# Sequence changes in a minibinder against a Sphingomonas HIRAN domain-containing protein

The target was a HIRAN domain-containing protein from Sphingomonas.

Target sequence: MSKIYPVGVVGERNYQASIGRCRAGERVYICHEPDNPYDDMALKVETAGGETIGYIARSSWLRDAIHEQGRGATATIFNIAAGDTGLLGVVLHVTLTDDDIRERSYEAAPIEKAQNSGGLGGFVRRLLR

Starting binder sequence: SPREEFRAALRRAPPSEWGPAARRVAESIRRRDPGLEVEVFQAEHFLSIKIDDGPDLFFEEDQ

This is the structural model for those sequences.
Amino acid sequence: MSKIYPVGVVGERNYQASIGRCRAGERVYICHEPDNPYDDMALKVETAGGETIGYIARSSWLRDAIHEQGRGATATIFNIAAGDTGLLGVVLHVTLTDDDIRERSYEAAPIEKAQNSGGLGGFVRRLLR
Amino acid sequence: SPREEFRAALRRAPPSEWGPAARRVAESIRRRDPGLEVEVFQAEHFLSIKIDDGPDLFFEEDQ
Repeated sequence: MSKIYPVGVVGERNYQASIGRCRAGERVYICHEPDNPYDDMALKVETAGGETIGYIARSSWLRDAIHEQGRGATATIFNIAAGDTGLLGVVLHVTLTDDDIRERSYEAAPIEKAQNSGGLGGFVRRLLR
Repeated sequence: SPREEFRAALRRAPPSEWGPAARRVAESIRRRDPGLEVEVFQAEHFLSIKIDDGPDLFFEEDQ
């Protein structure tokens, strides 16, 4: 049986509105962010709709598991709560997998292709920046 | 270290007192170092503590 780990999300101060739209139990995604200007090893946490809700801490054991050991990870939101000063925080439930994590295949949000007017409901992925 | 202060305080407290104990530690740290970002998150059977951008500290009930 796979072990489930609690993992906190950091940087949440910048994503309060996005976090407020989330619910416990929701599937979220841990994504590489190699074009991050502050940390090219950053692990971003995104909702299914492509909204960022924060990051995995630089010194987290999960960064070593993914970057050094080549493990993948799946995540759901375990808890969203206001802290004692009112800041919304997120704790994930994470399961390690054998699949590699790469850039999310739709890191540019799989939103409809307005340019082609015949989009597949935003399924068609397009490279951005 | 702030992490060790939380551990010391919560190790001595029953789970029902974890919230108040953690908040007292957080307030003490904020007075001593107002630039340090500290937050206490209370859930039904666990408590998590954030200190700056470091990994959360977790305390979980066995039951």

All structures and binding effects described here were predicted by computation, and none was measured experimentally.

## Trial 1. A43H + L57I

Computed binding went up when A43H + L57I was applied to the starting binder. Loop residue A43 had only grazed target N79, whereas the larger, polar histidine packed against it and formed a hydrogen bond, while binder F46 lost its contact with N79. Position 57, in strand 3, had no stable target contact before or after. The histidine offered the likelier explanation, but neither change was tested alone. Both were carried forward.

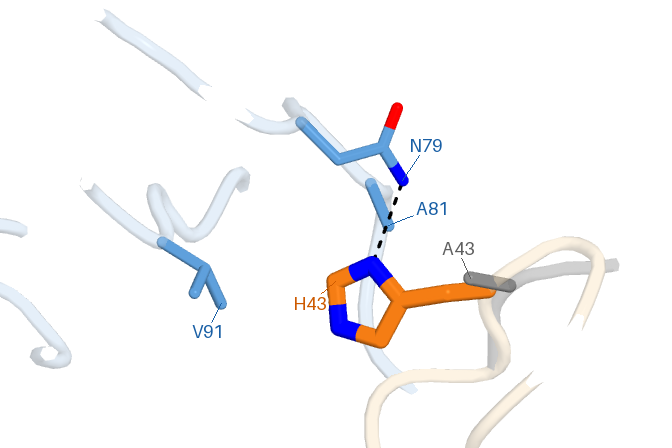
A43H near target N79, A81 and V91, with the old binder superposed on the new pose (old side chain gray, new side chain orange, target residues blue). Throughout, dashed lines are the polar contacts of just the one model drawn; the discussion ignores those that don't recur across predictions.

## Trial 2. E39D

With E39D, the modelled interface deteriorated relative to the best design so far. From strand 1, E39 had rested against target G83, T85 and L87 and hydrogen-bonded to the backbone of D84 and T85. Aspartate kept a hydrogen bond to T85 and gained a salt bridge with target R13, but lost the packing and backbone bonds and lay near the like charges of target E12 and D84. It was probably too short to replace glutamate, which was retained.

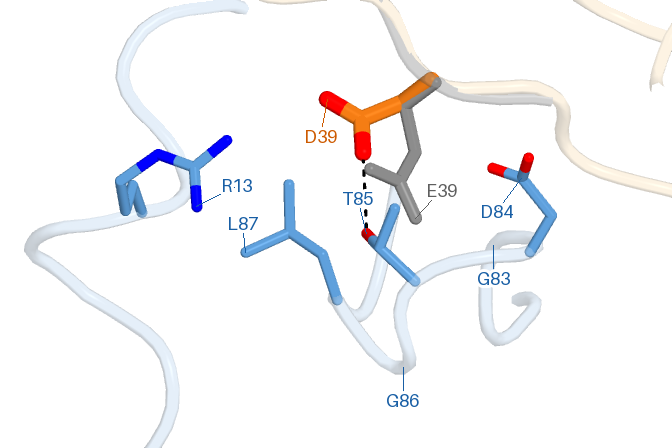
E39D with target R13 and the segment from G83 to L87.

## Trial 3. R30K

R30K, in helix 2, was computed to be unfavorable. Arginine had formed a salt bridge with target D84, while lysine found no lasting partner. Binder R23 gained a salt bridge with D84, but the backbone of binder V40 lost its hydrogen bonds to that residue. Positive charge alone thus appeared insufficient, and R30 was kept.

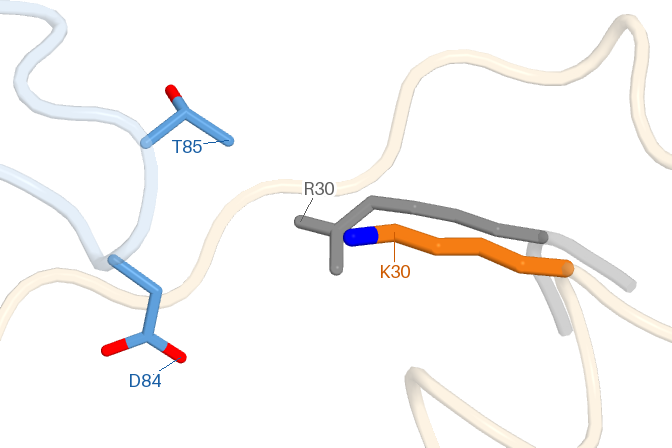
R30K beside target D84 and T85.

## Trial 4. R11L

R11L left computed binding essentially unchanged. Neither arginine nor leucine at this helix 1 position engaged the target consistently, which may explain why removing the charge mattered so little. The change was not adopted.

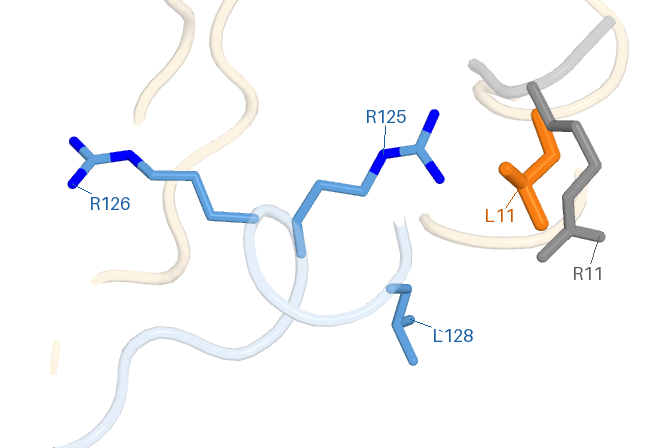
R11L with target R125, R126 and L128.

## Trial 5. F46Y

Computed binding went down sharply with F46Y. In strand 2, phenylalanine had packed against target F78 and V91, whereas tyrosine kept only the F78 contact. The two side chains differ by just a hydroxyl group, suggesting that this hydrophobic patch accommodated the added polarity or bulk poorly. F46 stayed in place.

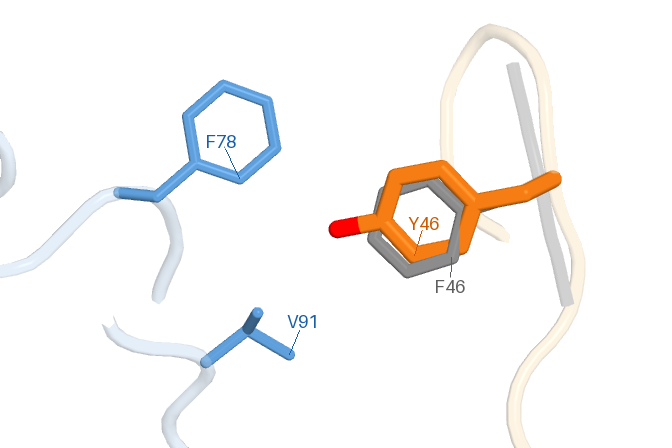
F46Y with target F78 and V91.

## Trial 6. D56E

The loop change D56E was computed to be roughly neutral. Glutamate lay against target G8 as aspartate had, so the site seemed to tolerate a somewhat longer acidic side chain. A salt bridge appeared between binder K50 and target E12 without a net benefit, and D56 was retained.

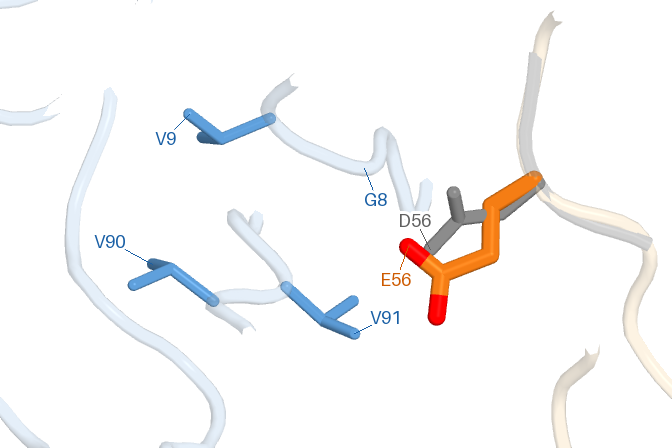
D56E near target G8, V9, V90 and V91.

## Trial 7. R30Y

The modelled interface deteriorated with R30Y. The salt bridge to target D84 gave way to packing of the tyrosine against target L128, and the binder shifted on the target. Binder R23 again paired with D84, while binder V40 lost a backbone hydrogen bond to it. The new aromatic contact apparently did not make up for the disturbance around D84, and the change was discarded.

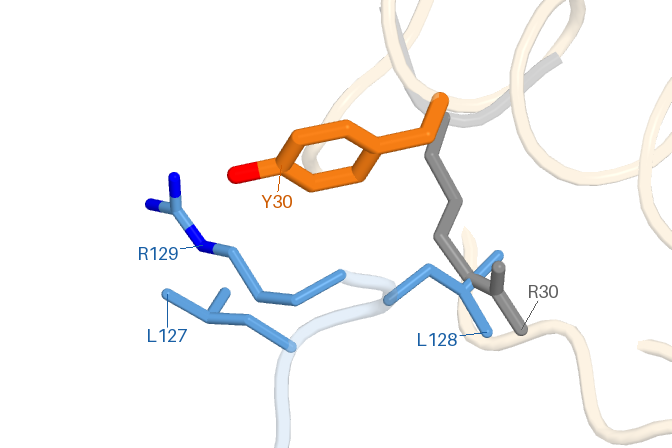
R30Y with target L127, L128 and R129, the old binder being superposed on the new pose.

## Trial 8. R30Q

R30Q made computed binding go down. The neutral glutamine could not reproduce the salt bridge with target D84 and made no persistent target contact. As with lysine, binder R23 paired with D84 and the V40 backbone lost its hydrogen bonds there. Together, the replacements suggested that arginine helped hold D84 in position against binder strand 1, and R30 remained.

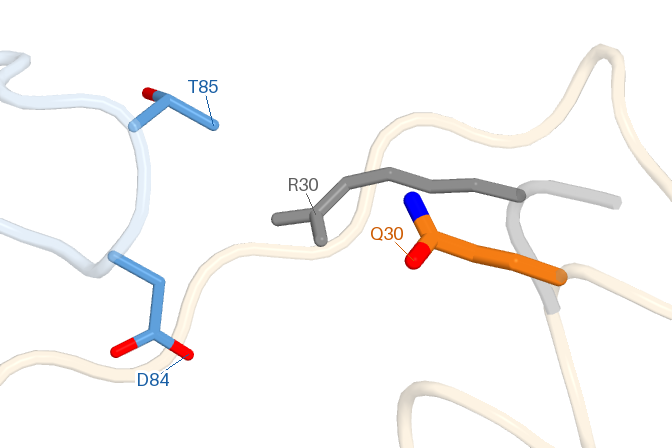
R30Q beside target D84 and T85.

## Trial 9. G19P

G19P had no appreciable effect on the modelled interface. Although proline restricts the backbone far more than glycine does, this helix 2 position made no regular target contact with either residue. Glycine was kept.

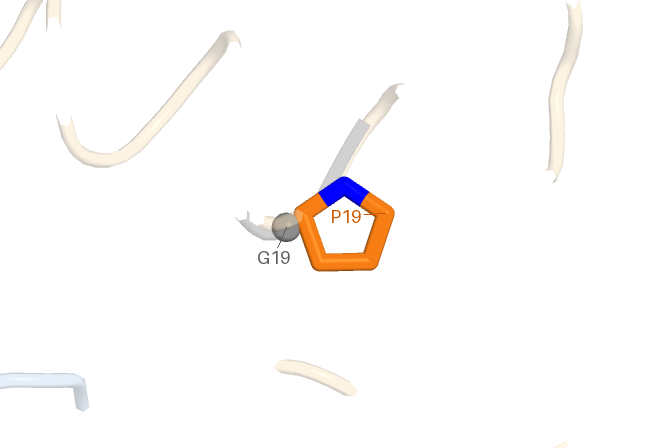
G19P, with no target residue near enough to be shown.

## Trial 10. K50R

K50R, in strand 2, was computed to be favorable. In the best design so far, lysine had hydrogen-bonded to the backbone of target V9 and packed against E12. Arginine preserved the V9 bond, packed against target V10 and formed a salt bridge with E12, although binder F41 lost contact with target A82. The broad guanidinium group was probably better able to engage the backbone and the carboxylate at once. The change was carried forward.

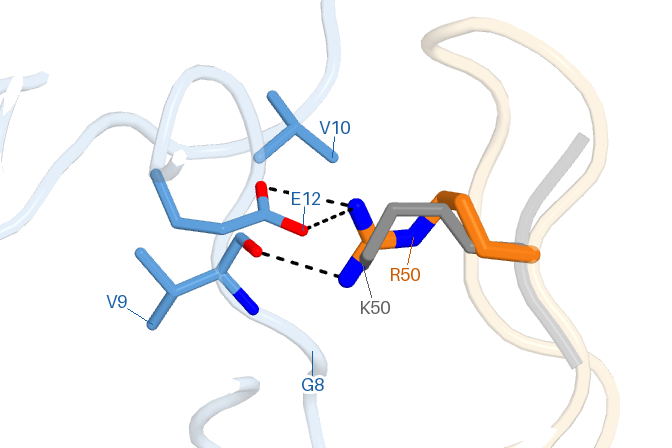
K50R with target G8, V9, V10 and E12.

## Trial 11. G54E

The modelled interface improved with G54E. Like glycine, glutamate at this loop position made only marginal contact with target V10 and A57, so its own contacts did not explain the result. The adjacent binder P55 gained packing against target S60, which may have reflected a subtle adjustment of the loop. E54 became part of the best design so far.

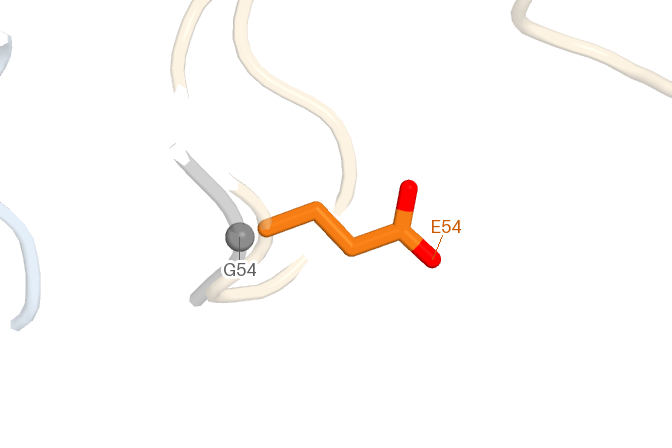
G54E, with the old binder superposed on the new pose and no target residue near enough to be shown.

## Trial 12. E39D

Repeated in the design now carrying R50 and E54, E39D was again computed to be unfavorable. Aspartate kept a hydrogen bond to target T85 and stayed near the negative charge of D84, but lost the packing against G83, T85 and L87 and the bonds to the target backbone. The binder also shifted. The same losses in both backgrounds supported a need for the reach of glutamate, and E39 was retained.

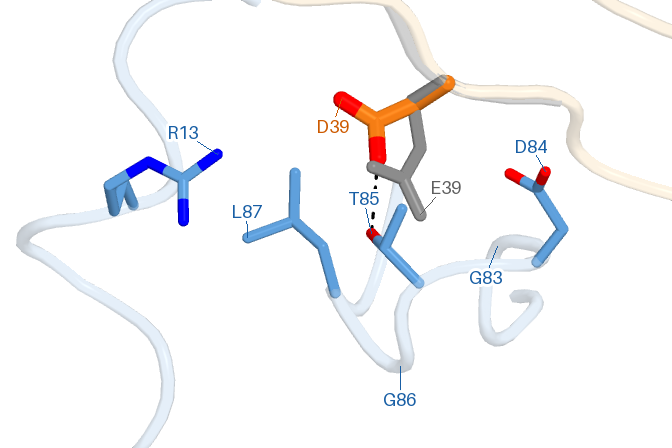
E39D with target R13, G83, D84, T85, G86 and L87.

## Trial 13. I51V

Computed binding stayed about level with I51V. Despite lying next to R50 in strand 2, neither isoleucine nor the smaller valine made sustained contact with the target. The change was not taken further.

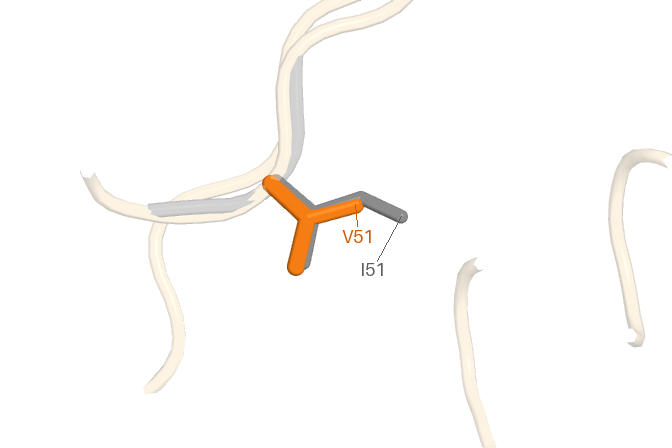
I51V, with no target residue within drawing distance.

## Trial 14. D56Y

With D56Y, computed binding went down. Tyrosine lost the contact that aspartate had made with target G8 and found no stable replacement. The binder shifted, with P55 moving from target S59 and S60 to G8 and V10. Binder D53 lost its contact with V10, while binder I57 met target P6. The ring was probably too bulky for the space over G8, and D56 was kept.

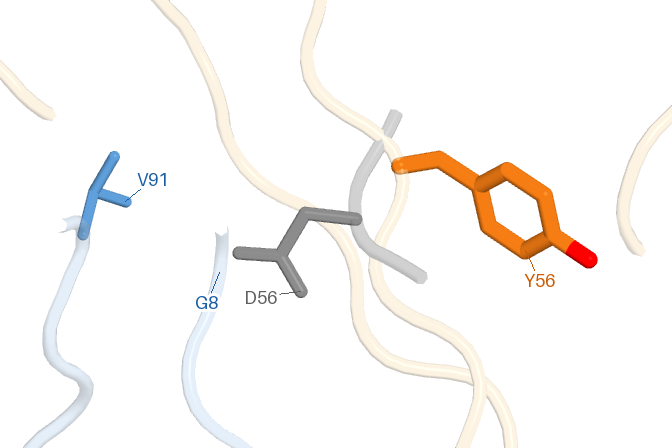
D56Y near target G8 and V91.

## Trial 15. D56F

The modelled interface deteriorated greatly with D56F. Phenylalanine likewise failed to hold target G8, and the binder shifted, with the same relocation of P55 and loss of the D53 contact. Binder F41 gained packing against target L88. Since glutamate had been tolerated, aromatic bulk, loss of negative charge or both could have been responsible. The contacts did not show why phenylalanine fared worse than tyrosine. The change was rejected.

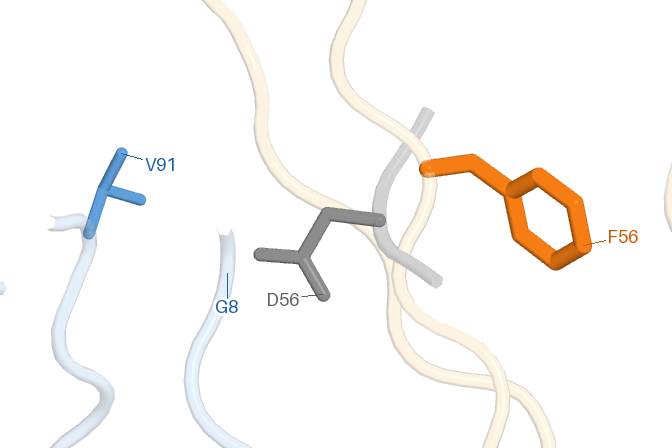
D56F near target G8 and V91.

## Trial 16. Q42V

Q42V, in strand 1, made little difference to computed binding. Glutamine had only brushed target A81 and A82, and valine brushed A81 alone, consistent with a peripheral position. The neighboring binder F41 regained its contact with A82 without an evident advantage. Q42 was retained.

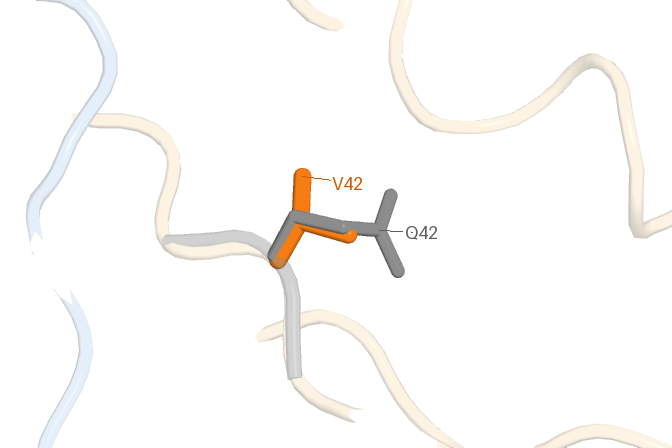
Q42V, with no target residue close enough to appear.

## Trial 17. D53N

D53N was computed to be neither favorable nor unfavorable. Asparagine, similar in size to aspartate, preserved the packing of this loop position against target V10, suggesting that the contact did not depend on charge. The change was not adopted.

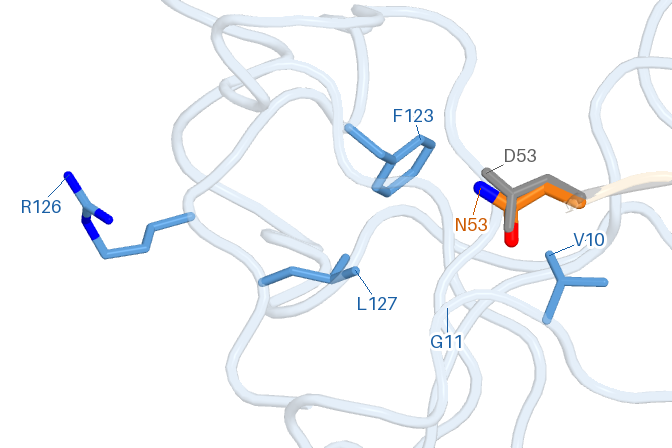
D53N with target V10, G11, F123, R126 and L127.

## Final design and predicted preferences of the target

The best design overall carried A43H + K50R + G54E + L57I. Its computed binding was far above that of the starting binder, and its interface was predicted with confidence.

Final binder sequence: SPREEFRAALRRAPPSEWGPAARRVAESIRRRDPGLEVEVFQHEHFLSIRIDDEPDIFFEEDQ

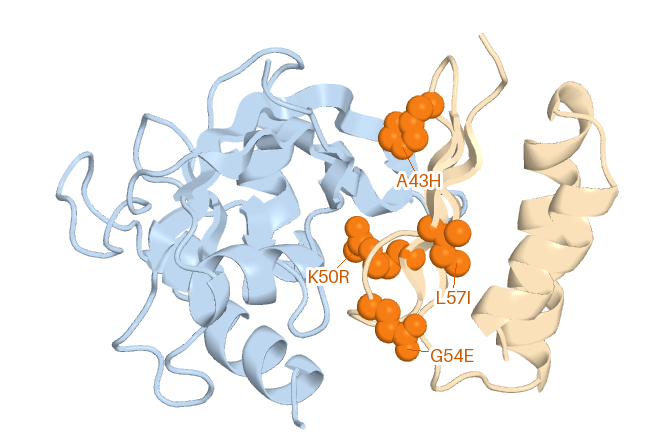
The final complex, with the target in pale blue, the binder in pale orange and the side chains that differ from the start as orange spheres.

The predictions favored long, well-placed charged side chains at the polar sites. Around target D84 and T85, these were arginine at binder position 30 and glutamate at 39, accompanied by hydrogen bonds from the V40 backbone. Arginine was preferred to lysine at binder position 50, where it spanned target V9, V10 and E12. Histidine at 43 supplied a hydrogen bond to target N79, although its benefit was not separated from that of L57I.

At the hydrophobic patch formed by target F78 and V91, the predictions favored phenylalanine at binder position 46. Binder F41 lay against target A81, G83, L87 and G89, binder F58 covered target P6, V7 and V91, and binder E37 paired with target R13, but these positions were not varied. In the binder loop facing target G8, V10 and A57, an acidic residue suited position 56, and glutamate was preferred to glycine at 54, possibly through an indirect effect.

The predictions disfavored shortening E39, replacing R30 with lysine, glutamine or tyrosine, adding a hydroxyl to F46, and placing an aromatic ring at position 56. The changes tried at binder positions 11, 19, 42, 51 and 53 offered no computed gain.